Designing a minibinder against Micromonospora YbaB

A site built from helices poses a problem of fit: a binder must cover the exposed nonpolar side chains while accommodating the polar and charged groups among them. Here the site belongs to the DNA-binding protein YbaB from Micromonospora, and the binder is a 75-residue minibinder that meets it with two helices.

Target sequence: MDNSQELDRALRMSQELQRKAEAFQSRLSEVTGQGSDDSGLVQVSVGLSGGLSDVYVDPRAMRLASQDLADAFKHAHQAATQDMQNRLMEAQREAFGDDLLSGMLDGSRSPDELLGDMRRTTEAGLDASLDEIERLRRRLS

Starting binder sequence: SDDEDDEGLTPEEKAEKRRRRRERIDKGKVLLREFIEELSKLVDSFEKLGLQGPANIAKIALQVAKAPLQVLSNL

Predicted starting complex, target first:
Amino acid sequence: MDNSQELDRALRMSQELQRKAEAFQSRLSEVTGQGSDDSGLVQVSVGLSGGLSDVYVDPRAMRLASQDLADAFKHAHQAATQDMQNRLMEAQREAFGDDLLSGMLDGSRSPDELLGDMRRTTEAGLDASLDEIERLRRRLS
Amino acid sequence: SDDEDDEGLTPEEKAEKRRRRRERIDKGKVLLREFIEELSKLVDSFEKLGLQGPANIAKIALQVAKAPLQVLSNL
Repeated sequence: MDNSQELDRALRMSQELQRKAEAFQSRLSEVTGQGSDDSGLVQVSVGLSGGLSDVYVDPRAMRLASQDLADAFKHAHQAATQDMQNRLMEAQREAFGDDLLSGMLDGSRSPDELLGDMRRTTEAGLDASLDEIERLRRRLS
Repeated sequence: SDDEDDEGLTPEEKAEKRRRRRERIDKGKVLLREFIEELSKLVDSFEKLGLQGPANIAKIALQVAKAPLQVLSNL
């Protein structure tokens, strides 16, 4: 039968994970990236959808040939996208710690290892909760 | 593209490094989506059975798994 210390540990782990998920969700709503072309004439913001959320064009940019202005937008968007990705990775690191994705991204850990750890943690919590329910049902019957 | 990790690599070596990283990202996304789908089914099953404790744990695991999936989907 269950160990009450093990159930308490599983519940504390679940509560900590929930706080981390909530912190990440809060940061996620604020994630935007900002970028500019090399000369700073075009500045853009990009959200998680990948769309432009804000655009600033310096009046000096209006002196550019149309293709040069188009190139400035492309470069600014590329920079903003990279910044958004960096901020998203930082938000995840702040919420869950460095080890969740970093090893998988740098190749030191496989995607299967990442999922294996997540599955084991989840199964432990579910097993503890189900065992507690079974204990309670036996007492009440 | 180019950063300090790529110094001293041939163009072919840089391309292979990017390809392997893309493969890990893609596989991670597939595995995470499958896990999230499994968890969603567990939540539904637990709620239908009136087992709110286990349902809540599965919901938490689902929310935790969404975070890395969101990151990988934007890389």

All structures and effects described here come from computation, and none is measured by experiment. Each candidate makes one or more substitutions in the running best, initially the starting binder, and is compared with it. Substituted positions always belong to the binder.

1. Changing R to K at position 24, E to L at position 38 and L to F at position 42 is predicted to weaken binding greatly. In the binder's first helix, R24 hydrogen-bonds to the backbone of target M104 and L105, E38 forms a salt bridge with target R119, and L42 grazes target L126. The candidate has no reliable modelled placement. Leucine cannot keep the salt bridge and lysine lacks arginine's branched hydrogen-bonding group, but the blame cannot be divided.

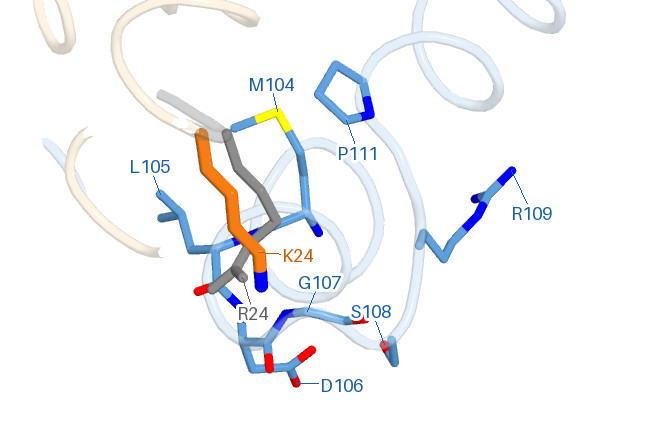
R to K at position 24, with the candidate laid onto the earlier pose, shows the old side chain in gray, the new in orange and target residues including M104, L105 and P111 in blue. Dashes in these pictures mark polar contacts in a single prediction; some don't hold up in repeat predictions, and the text doesn't count them.

2. This candidate combines I to K at position 57, I to V at position 60 and A to M at position 65, and is predicted to impair binding severely. All lie in the second helix. Binder I57 rests on target G125 and L126, which lysine only brushes. Valine trades target S14 for A21, methionine settles against target M118, and contacts shift elsewhere. A charge in a nonpolar packing position may be costly, though that substitution is not isolated.

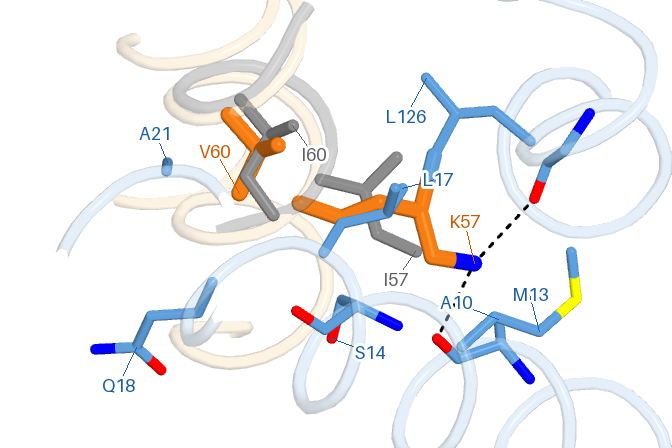
I to K at position 57 and I to V at position 60 appear near target S14, L17, Q18 and L126, with the old binder laid onto the new pose.

3. Substituting F to W at position 35 leaves predicted binding about the same. From the first helix, phenylalanine lies against target L115, M118 and R119. Tryptophan keeps L115 and R119 but exchanges M118 for T122, so the larger ring seems to move the contact without improving it.

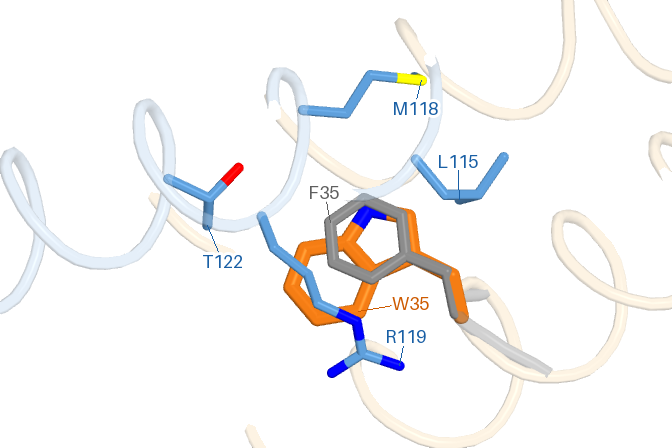
F to W at position 35 is shown with target L115, M118, R119 and T122.

4. With I to T at position 60, predicted binding is essentially unchanged. Isoleucine touches target S14, L17 and Q18, whereas threonine gives up Q18 and adds a hydrogen bond to S14. On this partly polar patch, the hydroxyl may compensate for the lost packing.

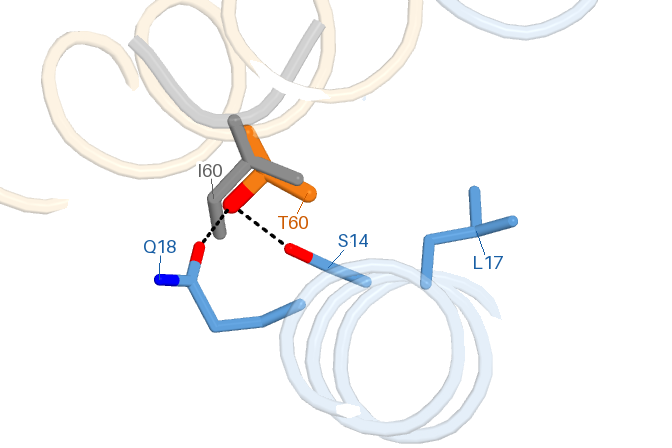
I to T at position 60 is shown with target S14, L17 and Q18.

5. A to P at position 61 is predicted to weaken binding sharply. The alanine sits against target T122, and no dependable complex emerges with proline. Proline lacks the backbone NH needed for helical hydrogen bonding, so it probably distorts the binder's second helix here.

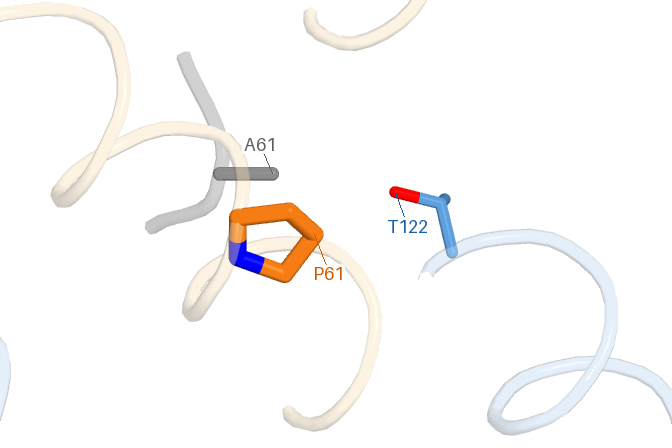
A to P at position 61 is shown beside target T122.

6. Together, R to P at position 21 and E to K at position 38 are predicted to impair binding greatly. Binder R21 hardly reaches target L105, while E38 pairs with target R119. The candidate cannot be placed with confidence. Proline may disturb the first helix, lysine may repel the target's arginine, or both may happen.

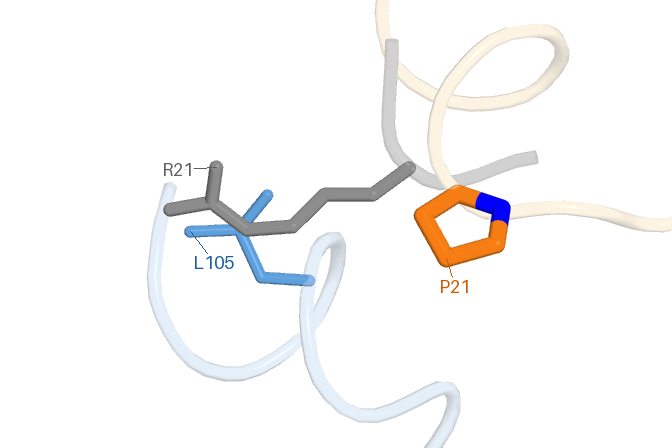
R to P at position 21 is shown beside target L105.

7. Changing I to A at position 60 makes no appreciable difference to predicted binding. Alanine retains target L17 but no longer reaches S14 or Q18, which suggests that bulk is dispensable here. The starting binder remains the running best.

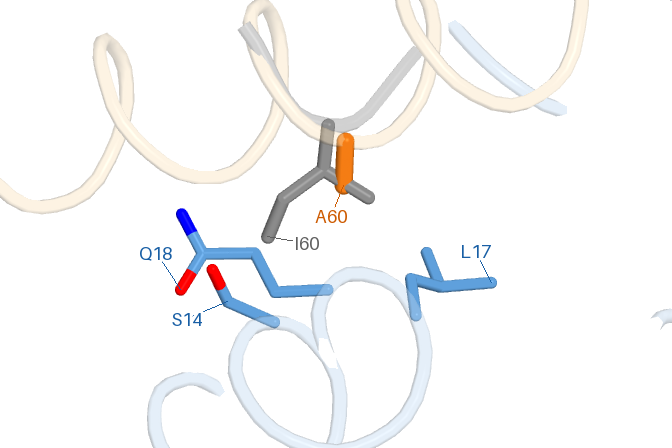
I to A at position 60 appears with target S14, L17 and Q18.

8. The combination of L to F at position 51, G to H at position 53 and I to T at position 60 is predicted to improve binding. In the binder's loop, phenylalanine keeps leucine's contact with target I133 and adds R137. Histidine reaches target L11, where glycine only skimmed target S129. Threonine hydrogen-bonds to target S14 and Q18, and binder F46 gains target L130. Since threonine alone is neutral in candidate 4, the gain plausibly involves one or both new rings. All three substitutions enter the running best.

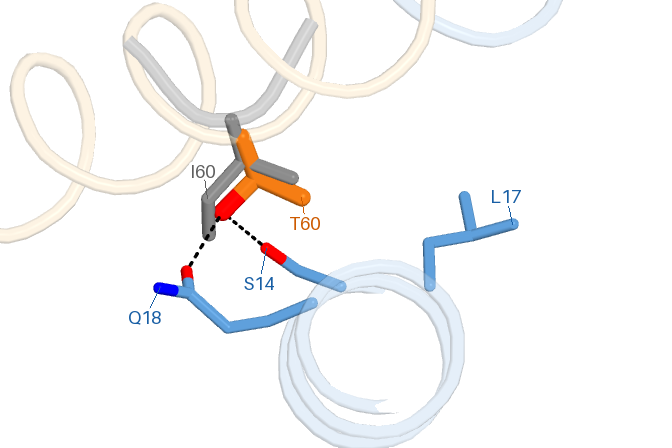
I to T at position 60 is drawn against target S14, L17 and Q18.

9. K to R at position 27, F to W at position 35 and A to L at position 67 are jointly predicted to weaken binding. Arginine preserves lysine's salt bridge to target D112, tryptophan again trades target M118 for T122, and leucine adds target A21 to alanine's F24 and F96. Meanwhile binder V64 loses target F96, and binder Q70 loses target L28. The combined bulk may unsettle neighboring packing, but no single cause is established.

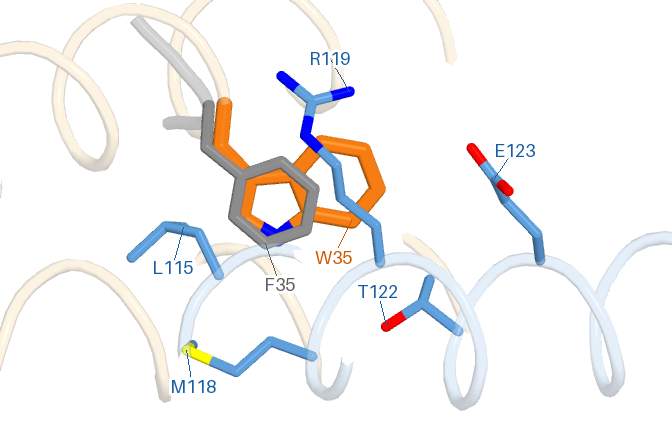
F to W at position 35 appears among target L115, M118, R119, T122 and E123.

10. Pairing R to L at position 24 with V to F at position 64 is predicted to impair binding severely. Leucine still touches target P111 but loses G107 and the hydrogen bonds to the M104 and L105 backbone. Phenylalanine adds target M118 to valine's L17 and F96. The missing hydrogen bonds are a likely cost, although crowding by the ring cannot be excluded.

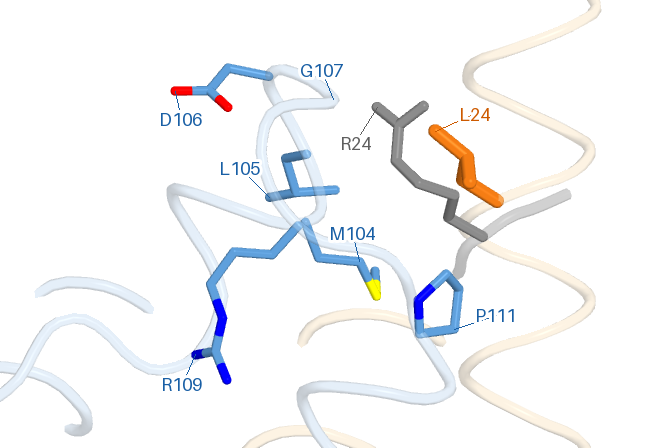
R to L at position 24 is shown with target M104, L105, G107 and P111.

11. Pairing K to R at position 27 with P to L at position 68 is predicted to strengthen binding. Arginine keeps lysine's contacts with target P111 and D112. Leucine retains target L100 and L101 and extends to M118, while binder N74 gains target L48 and binder V64 loses target L17. Leucine may both fill this nonpolar patch and suit the second helix better than proline, but neither substitution is tested alone. Both join the running best.

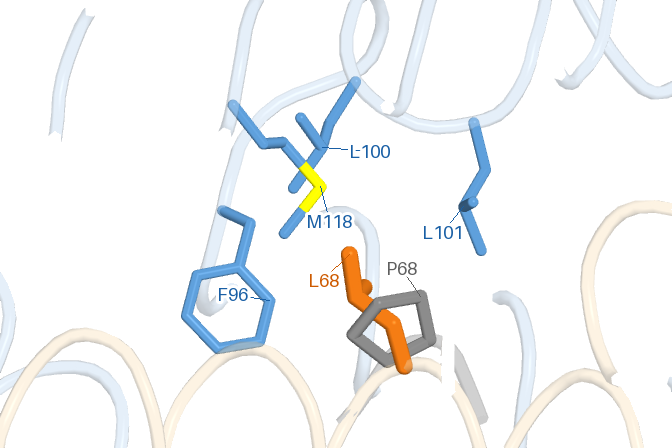
P to L at position 68 is shown with target F96, L100, L101 and M118.

12. L to N at position 72 is predicted to weaken binding greatly. Near the end of the second helix, leucine lies against target L101 and M104, and with asparagine no reliable arrangement is found. The two side chains are similar in size, so the likely problem is a polar amide facing a greasy surface.

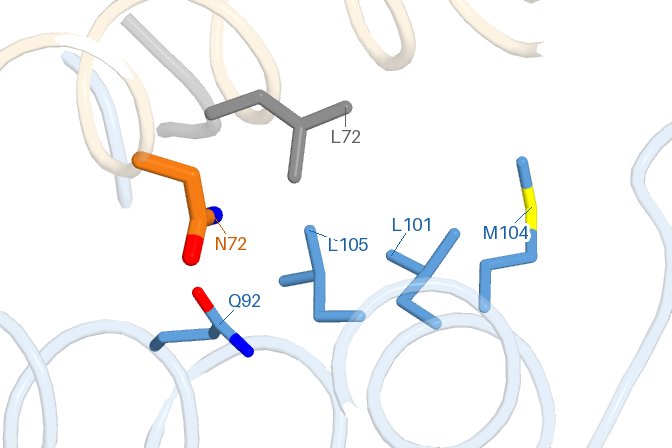
L to N at position 72 is shown with target Q92, L101, M104 and L105.

13. This candidate carries R to V at position 24, L to M at position 32 and Q to A at position 63, and is predicted to impair binding. Valine touches target M104 and P111 without arginine's hydrogen bonds. Methionine keeps target L115 and M118, and position 63 stays marginal to the interface. Binder N74 loses target M84 and L88, while binder V64 regains target L17. Suspicion again falls on removing the arginine, though the other substitutions may contribute.

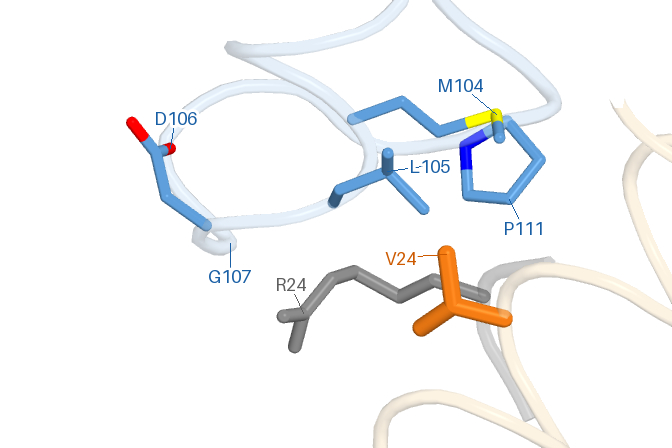
R to V at position 24 appears with target M104, L105, G107 and P111.

14. On its own, P to Y at position 54 is predicted to weaken binding. Proline nestles against target S129, L130 and I133, whereas tyrosine meets L126 instead. Target I133 also loses binder F51 and gains binder F46. Proline is often comfortable at the start of a helix, as here, and its compact ring probably fits this spot better.

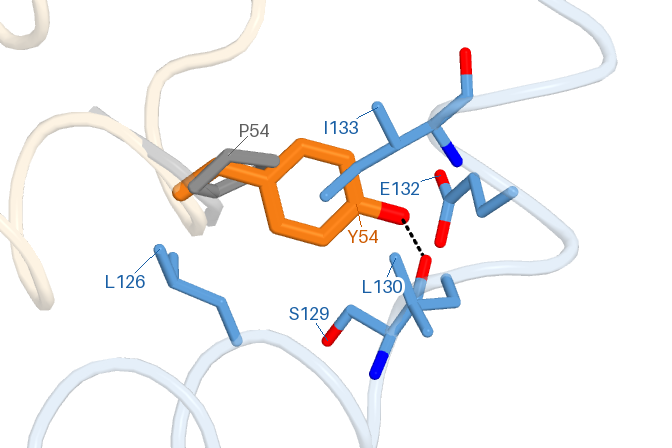
P to Y at position 54 is shown with target L126, S129, L130 and I133.

15. F to G at position 35 with Q to F at position 70 is predicted to impair binding greatly. Glycine makes no lasting contact where the ring covered target L115, M118 and R119. The new phenylalanine keeps glutamine's contact with target L28 and adds L48, but binder N74 loses target L48 and M84. Glycine may leave a gap and loosen the first helix, though its share of the loss is unknown.

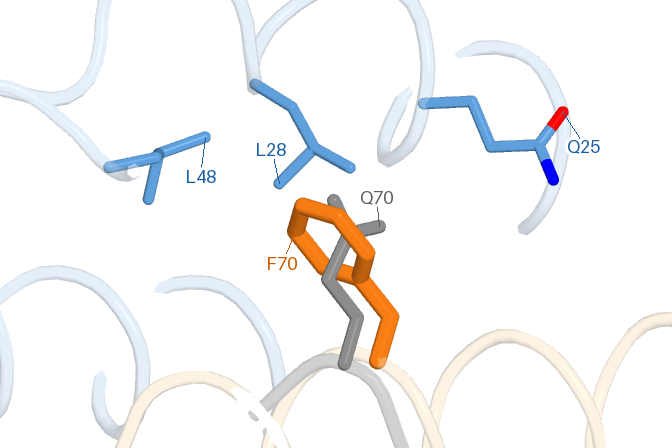
Q to F at position 70 is shown with target Q25, L28 and L48.

16. Changing R to L at position 24 and L to Q at position 75 is predicted to weaken binding sharply. Position 24 again keeps only target P111. At the binder's terminus, glutamine preserves the main-chain hydrogen bond to target Q85 but loses leucine's packing against Q85, M89 and L105. Both substitutions withdraw a contact from target L105, and either could be costly.

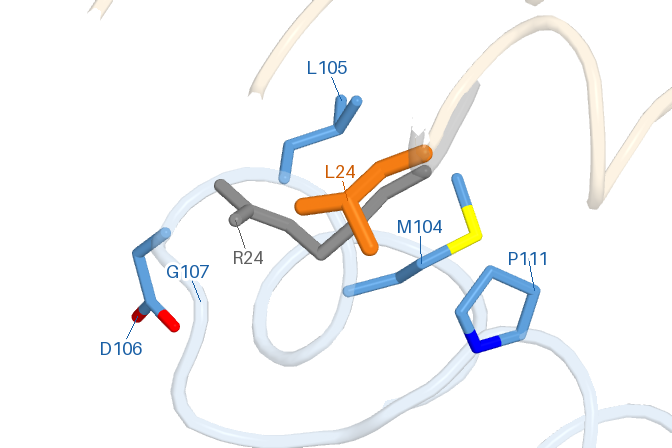
R to L at position 24 is drawn near target M104, L105, D106, G107 and P111.

17. The substitution L to S at position 31 is predicted to impair binding. From the first helix, leucine spans target P111, D112 and L115, while serine reaches only L115. Binder R24 also loses target P111. A small polar side chain apparently covers this surface too poorly.

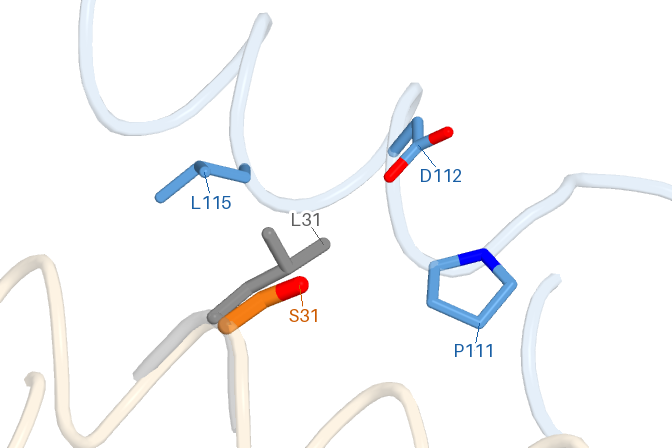
L to S at position 31 is shown with target P111, D112 and L115.

18. The substitution A to L at position 67 is predicted to improve binding. Alanine touches target F24 and F96, whereas leucine lies along A21, F24 and Q25. Nearby, binder Q63 now meets target A21 and hydrogen-bonds to Q25, and binder V64 regains target L17. Closer packing along this target helix seems to outweigh the contacts that binder L32 and N74 lose with target M118 and M84. The same substitution appears in candidate 9, so that result probably reflects its companion substitutions or different background. This candidate becomes the running best.

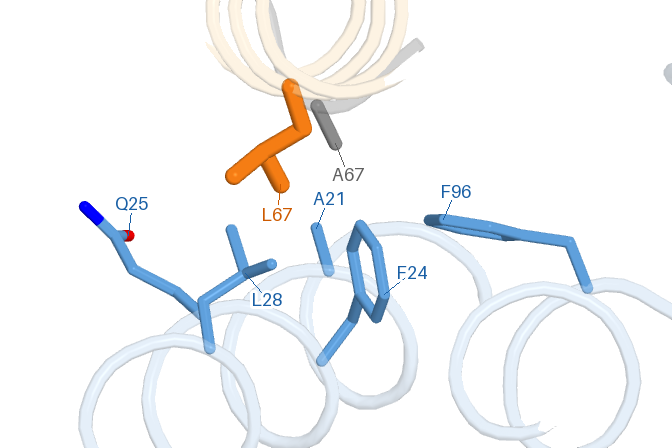
A to L at position 67 is shown with target A21, F24, Q25, L28 and F96.

Candidate 18 is the best design overall and is predicted to bind far more strongly than the starting binder. It carries F51, H53 and T60 from candidate 8, R27 and L68 from candidate 11, and its own L67.

Final binder sequence: SDDEDDEGLTPEEKAEKRRRRRERIDRGKVLLREFIEELSKLVDSFEKLGFQHPANIAKTALQVAKLLLQVLSNL

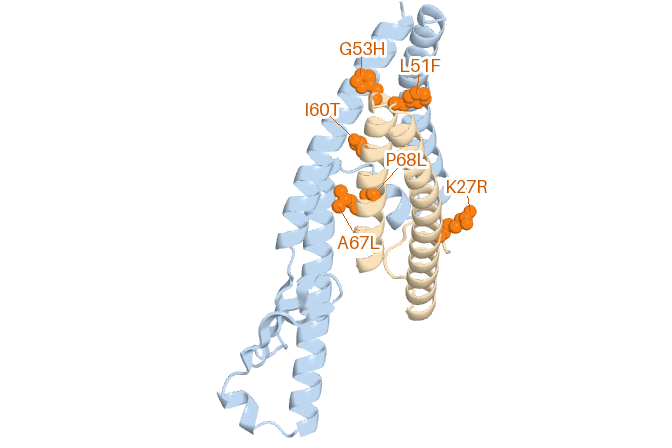
The whole final complex shows the target in pale blue, the binder in pale orange and the side chains that differ from the start as orange spheres.

Against this target, the predictions favor a long nonpolar face supported by well-placed polar groups. On the binder's first helix, that means arginine at 24 to hydrogen-bond with the target backbone, a positive residue at 27 opposite target D112, and glutamate at 38 opposite target R119, although these positions are only varied alongside others. Between them, leucine at 31 and an aromatic ring at 35 cover the surface around target L115.

In the binder's loop and second helix, the favored pattern includes F51 and H53 as introduced together, compact proline at 54, nonpolar isoleucine at 57 and alanine at 61. Position 60 is permissive, accepting isoleucine, threonine or alanine. Leucine at 67 fits the target helix around F24, and leucines at 68, 72 and 75 cover the target's nonpolar residues from L100 to L105.

The predictions argue against removing binder R24 or E38, against polar side chains at 31 and 72 and probably at 57 and 75, and against glycine at 35, tyrosine at 54 or proline at 61. They favor added bulk only selectively, where it appears to extend the packing already in place.